User: What surface does this 74-residue minibinder cover on its target, a helix-hairpin-helix domain-containing protein from a Caldilineaceae bacterium?

Target: MTAMSRTAKFAIGTLALLWVLTGCTFPPPAGGARETTPAAAAAQPVDVLDVPGFDLVNLNDMTSKQLRATIPDFGLRMVREFFEYQPYVSISQFRREIGKYVDAEQVAFYEQYVFVPVDFNESDQETVKQIPGIDDAEAAALLEARPYDSREAFLAKIAQYVTSEQLDRARHYLTD

Starting binder: QRRRRRRRIRRILRILEEILRMIERAIRMFKEMEEAAKERGDGDELDIIEMIIIVLLEMRGFIKQMIMRLRRQL

Modelled complex:
């Protein structure tokens, strides 16, 4: 019956826009922290987009701007739906939720540009397979060797299956 | 010392959870406004409302991430 007053609705909308306009960005978890200057908060470094396998959008640590800049032909409707189901715990969850809106071919297309962060002890086999060089056999072996005491122990096991370049990329798939 | 740090973290978590509830209420309100604007056929209002909802969802994701990180420190 009684909606919020026009003033209250306007105030909430204005506050949301101020959040965006202030360019307040929060750094990713500080593993290997290089200081980023606050002045670059609204702009993404171009060099990140040129790194193979590193151009992927972290589905749990993303912005609307990053999604639209990274995924070809990506509209505001899909930005909205990607955020609706955050946080993601598995790539199977992403496929299921986004698959409500688009077909499997389109979901597979999106998967070329995004990833769900991998937890070295908890993520399922499909989520671990996002890591370059890790297919069914390697992922099964990684899961069989659980639990890992650390991220470094997990990466050491991955190193048995992948090139050093792939290992360097694998670090970026892991949770904090 | 460690008990003081954990009490501080729990206090911050309560504040963040309250902010999250406020964001979720705002999202529901703007989704209701979106439905009303659809019935009126007001395309300009719909465009503005959709941008606001996207911003609020992005804010929600950020707050959820902060909460998760802090809970791991308990």
């Amino acid at each position: 019956m009684t909606a919020m007053s026009r003033t209250a609705k306007f105030a909430i909308g204005t506050l949301a826009l101020l959040w965006v306009l202030t360019g307040c960005t929060f750094p990713p978890p500080a593993g290997g922290a290089r200081e980023t200057t606050p002045a670059a908060a609204a702009a993404q470094p171009v060099d990140v987009l040129d790194v193979p396998g590193f151009d992927l959008v972290n589905l749990n640590d993303m912005t609307s701007k990053q999604l639209r800049a990274t995924i070809p032909d990506f509209g505001l409707r899909m930005v909205r739906e990607f955020f609706e189901y955050q946080p993601y715990v598995s790539i199977s969850q992403f496929r299921r939720e986004i698959g409500k809106y688009v077909d499997a071919e389109q979901v597979a297309f999106y998967e070329q540009y995004v990833f769900v962060p991998v937890d070295f002890n908890e993520s399922d086999q499909e989520t671990v397979k996002q890591i370059p060089g890790i297919d069914d056999a390697e992922a099964a072996a990684l899961l069989e060797a659980r639990p890992y005491d650390s991220r470094e122990a997990f990466l050491a096991k991955i190193a048995q299956y992948v090139t050093s370049e792939q290992l360097d990329r694998a670090r970026h798939y892991l949770t904090d | 010392q460690r008990r003081r740090r954990r009490r501080r973290i729990r206090r911050i978590l309560r504040i963040l959870e309250e902010i999250l509830r406020m964001i979720e209420r705002a999202i529901r309100m703007f989704k209701e406004m979106e439905e009303a604007a659809k019935e009126r056929g007001d395309g300009d209002e719909l465009d503005i409302i959709e941008m606001i909802i996207i911003v609020l969802l992005e804010m929600r994701g950020f707050i959820k991430q902060m909460i998760m990180r802090l809970r791991r420190q308990l």

Advisor: Its two helices cover a greasy target helix around W19, a charged helical stretch bearing R77, R80 and E84, and neighboring loops. All structures and outcomes here are computed predictions, untested by experiment.

User: Is F30M+K31H a gain or a loss for binding?

Advisor: A predicted loss. Binder K31 forms a salt bridge with target E84, whereas histidine, shorter and mostly neutral, only grazes target R80. Binder position 30 loses its faint touch on target I12 and G13, and the pose shifts. The starting sequence remains the working design.

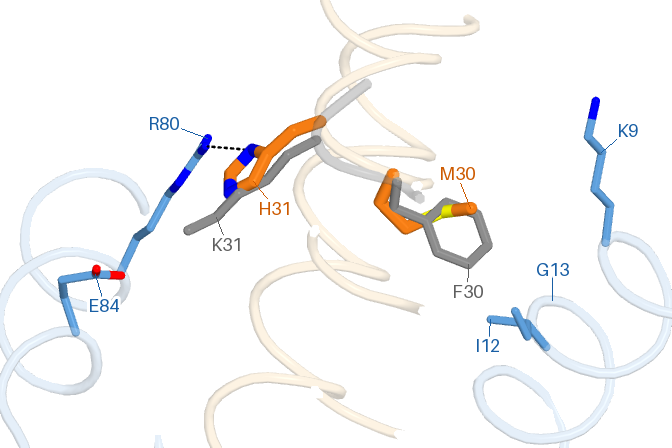
F30M+K31H near target I12, G13, R80 and E84, with old side chains gray, new ones orange and target residues blue. Dashes in these pictures mark polar contacts in a single prediction; the text goes by what most predictions agree on, which may be fewer bonds.

User: Does K31H+K64R weaken the interaction?

Advisor: Yes, the modelled interaction weakens. Binder R64 gains a hydrogen bond to the target's Q86 backbone, but H31 again gives up the bridge to target E84. That shared loss may explain both rounds.

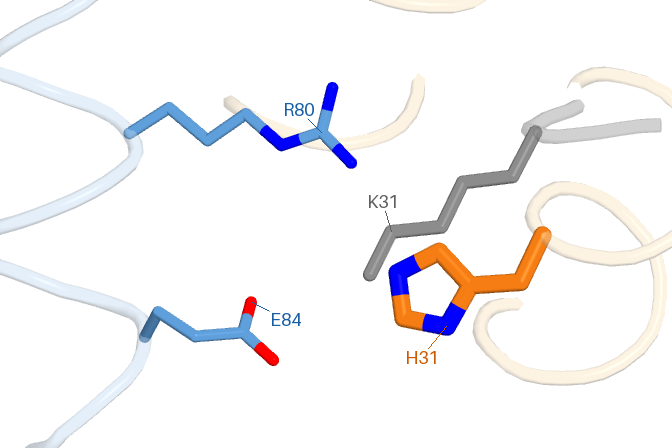
K31H beside target R80 and E84.

User: Is the effect of F30Y+L57E+M59Y on affinity positive, negative, or null?

Advisor: Strongly negative in the prediction, with no reliable placement of the binder. Originally, its M59 rests against target W19 and its L57 skims target F83 and E84. A glutamate there might repel E84, but no substitution is isolated.

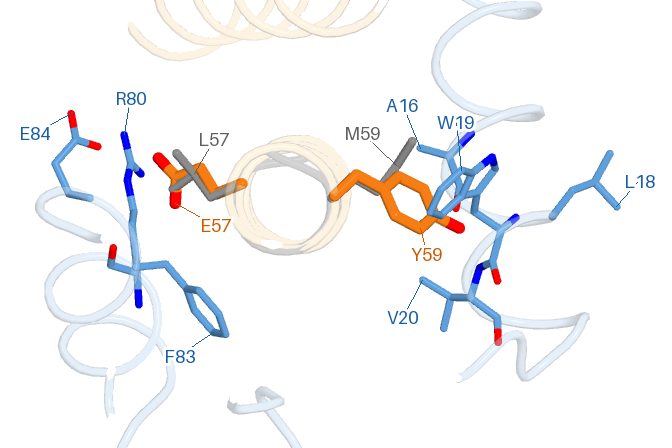
L57E+M59Y laid onto the earlier pose, near target W19, F83 and E84.

User: If K31R+E45M were made, would binding suffer?

Advisor: Yes, it is expected to. Binder R31 still pairs with target E84 but brings its positive charge near target R80, which may repel it. Binder position 45 has no stable contact either way.

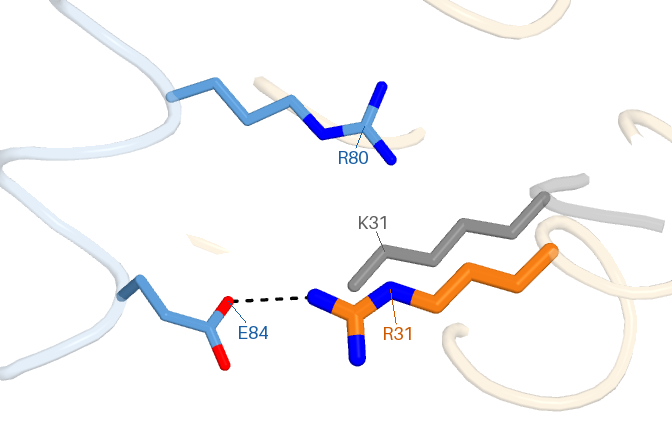
K31R with target R80 and E84.

User: After E50K+E58T+R60W, does the binder bind more or less avidly?

Advisor: Far less avidly, by prediction, and its position becomes uncertain. Binder E50 normally pairs with target R77, E58 hydrogen-bonds to the target backbone at S64, and R60 does so at F83 and E84. Reversing a charge while disturbing those bonds plausibly removes too much.

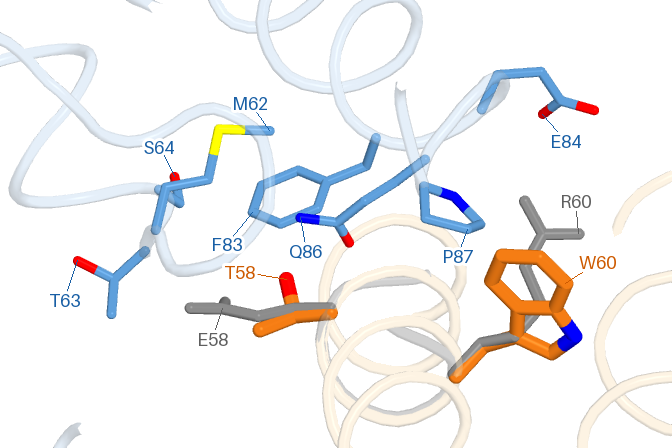
E58T+R60W overlaid on the earlier pose, near target T63, S64, F83 and E84.

User: V55A+E58L+R69K: good idea or bad idea for binding?

Advisor: Neither, really; predicted binding holds about steady. Binder A55 leaves target A16 and V20, L58 retains only target F83, and K69 releases target P29 and D176. The binder shifts, and new contacts, including its R60 bridging to target E84, may compensate. The working design stays unchanged.

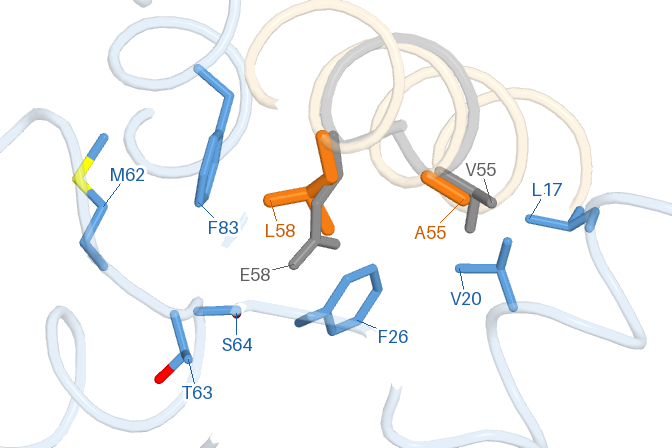
V55A+E58L with target V20, T63, S64 and F83.

User: Would you call E34D+I54A+R72H a gain or a loss?

Advisor: A large predicted loss, leaving no trustworthy pose. Binder I54 ordinarily nestles against target L76 and R80, where alanine probably leaves a gap. The salt bridges from binder E34 and R72 to target R80 and D119, respectively, are also at risk.

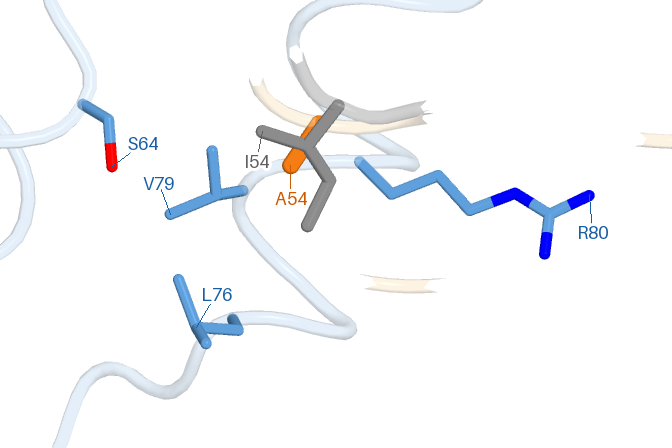
I54A among target L76, V79 and R80.

User: Does F62W+R69N weaken the interaction?

Advisor: Yes, in the model it does. Binder F62 lies against target F26, and binder R69 reaches target P29 and D176. Neither replacement keeps a lasting contact; perhaps tryptophan fits poorly, or the short, neutral asparagine cannot reach.

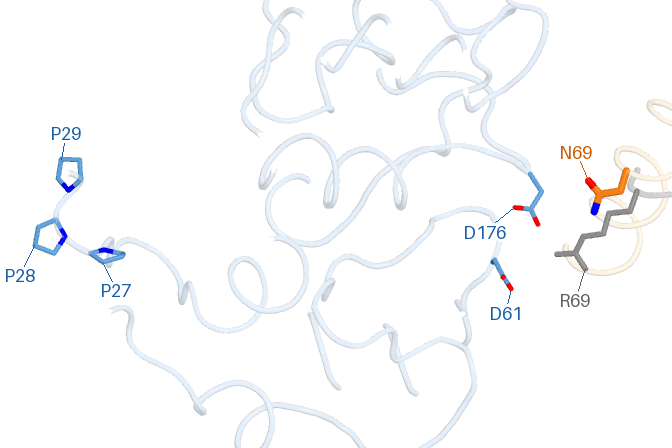
R69N near target P29, D61 and D176.

User: Is M59V+R69F+R72H positive, negative, or null for affinity?

Advisor: Negative, as computed. Binder V59 loses target W19, while F69 and H72 forfeit the bridges to target D176 and D119. The binder also slips off target V20 and F26. Reduced reach and lost positive charge could both contribute.

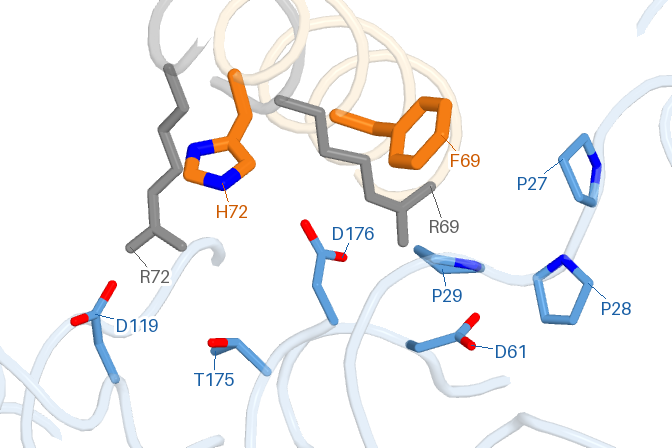
R69F+R72H near target P29, D119 and D176.

User: Would binding suffer with E50Y+F62Y?

Advisor: Yes, predicted binding suffers badly. Binder Y50 leans on target R77 and R80, replacing a salt bridge with packing, and the binder's ring at 62 moves from target F26 to W19. An acid probably suits those arginines better, though the added hydroxyl at 62 may also cost something.

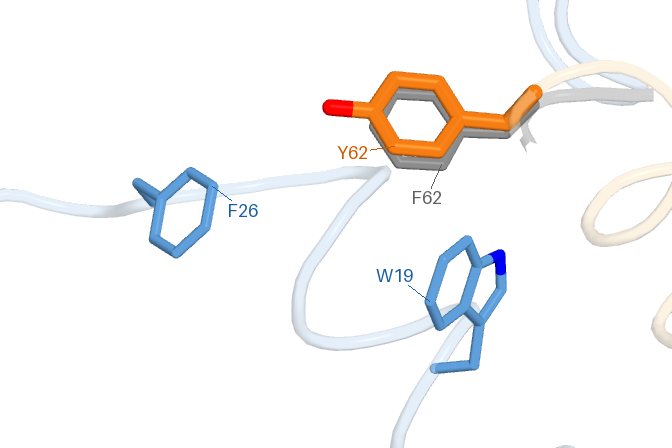
F62Y with target W19 and F26.

User: With I54G+L56F+E58L, is binding more or less avid?

Advisor: Much less avid in the model, with no dependable pose. Binder L56 has no regular contact to lose, and E58L also appears in the earlier neutral round. Suspicion therefore falls on I54G, which removes the side chain against target L76 and R80 and may loosen the helix.

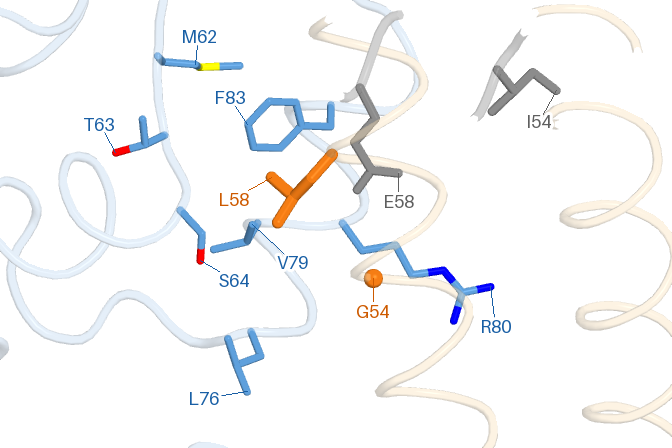
I54G+E58L superimposed on the earlier pose, near target S64, L76, R80 and F83.

User: E34D+E58N+Q65N: good or bad for binding?

Advisor: Bad; computed binding drops sharply. Binder D34 still bridges to target R80, and N65 gains a hydrogen bond to the target's N60 backbone. Binder N58 keeps target F83 but loses T63 and S64 as the pose shifts. Leucine loses those too in the neutral round, so the contacts don't explain the drop's size.

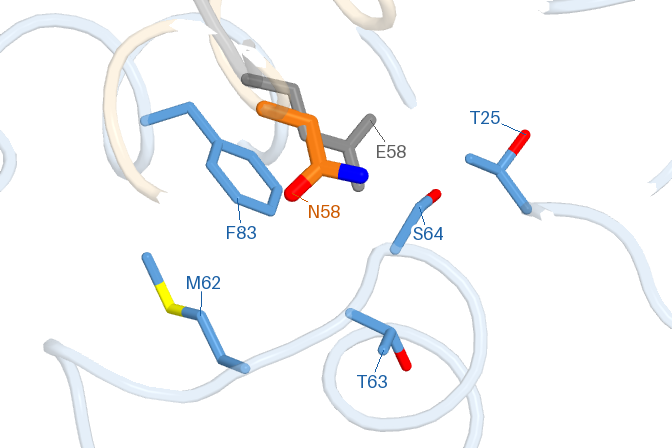
E58N beside target T63, S64 and F83.

User: Is E34G+F62Y a gain or a loss, in your view?

Advisor: A heavy predicted loss. Binder G34 cannot bridge to target R80, although binder E50 takes up that pairing in a shifted pose. Binder Y62 leaves target F26 and merely brushes W19. Both rounds containing F62Y fare poorly, but each also removes an acid, leaving the cause open.

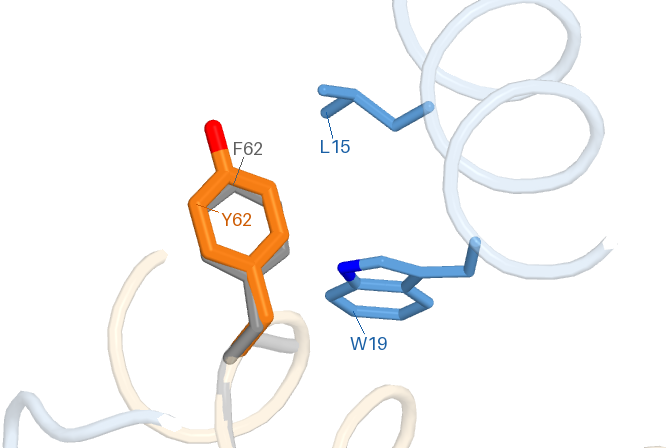
F62Y near target L15 and W19, with the old binder laid onto the new pose.

User: Does M33I+V55A weaken the interaction?

Advisor: No, the predicted interaction tightens, and this becomes the working design. Binder A55 keeps valine's contacts with target A16 and V20, while I33 gives up a faint touch on target K9. Elsewhere, binder E50 gains a bridge to target R80, and binder Q65 settles against target D61. Alanine may let the helices sit closer, but V55A also features in the neutral round, so context or M33I may matter.

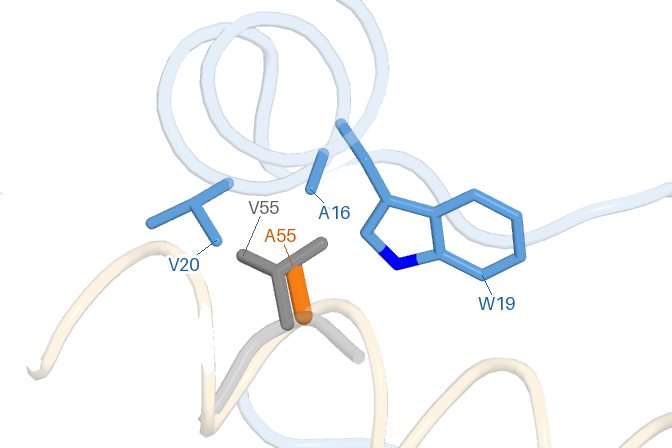
V55A facing target A16, W19 and V20.

User: Is the effect of M51I+Q65L+M68L positive, negative, or null?

Advisor: Positive for predicted affinity, so these substitutions carry forward too. In the working design, binder M51 touches target L17; isoleucine meets V20 instead, and its compact, branched shape may suit that greasy helix. Binder L65 stays against target D61, position 68 remains unengaged, and binder F62 leaves target F26. No single substitution can take the credit.

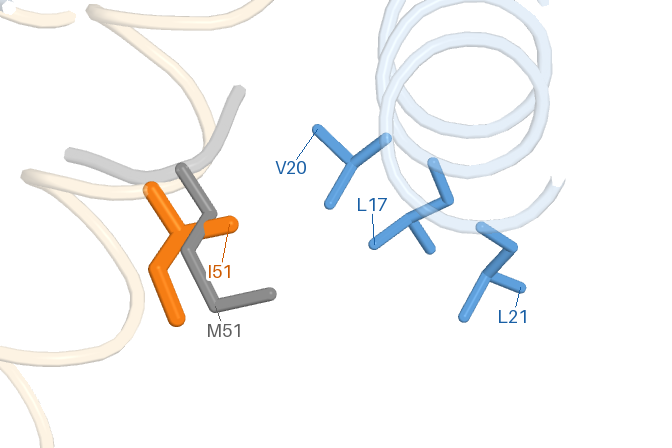
M51I beside target L17, V20 and L21.

User: Which design is best overall?

Advisor: The one carrying M33I+M51I+V55A+Q65L+M68L, predicted to bind far better than the start, with a confidently modelled interface.

Final binder: QRRRRRRRIRRILRILEEILRMIERAIRMFKEIEEAAKERGDGDELDIIEIIIIALLEMRGFIKLMILRLRRQL

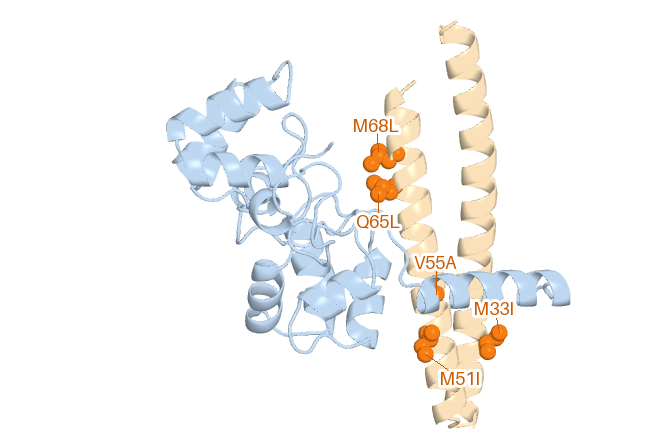
The final complex, with the target pale blue, the binder pale orange and substituted side chains as orange spheres.

User: What does this target want from a binder?

Advisor: The predictions favor complementary charges: acids at binder 34 and 50 facing the target's R77 and R80 patch, and lysine at binder 31 facing target E84. They also favor hydrophobic side chains of graded size, with binder I54 against target L76 and R80, I51 on target V20, a small A55 on target A16, and binder M59 and F62 on target W19.

Binder E58 and R60 hydrogen-bond to the target backbone, and binder R69 and R72 reach target D176, although positions 58 and 69 tolerate change in one combination.

Since every round bundles substitutions, the warnings are inferences. The predictions disfavor removing the binder's acids at 34 or 50, shrinking I54, replacing M59, enlarging F62, or putting histidine or arginine at 31.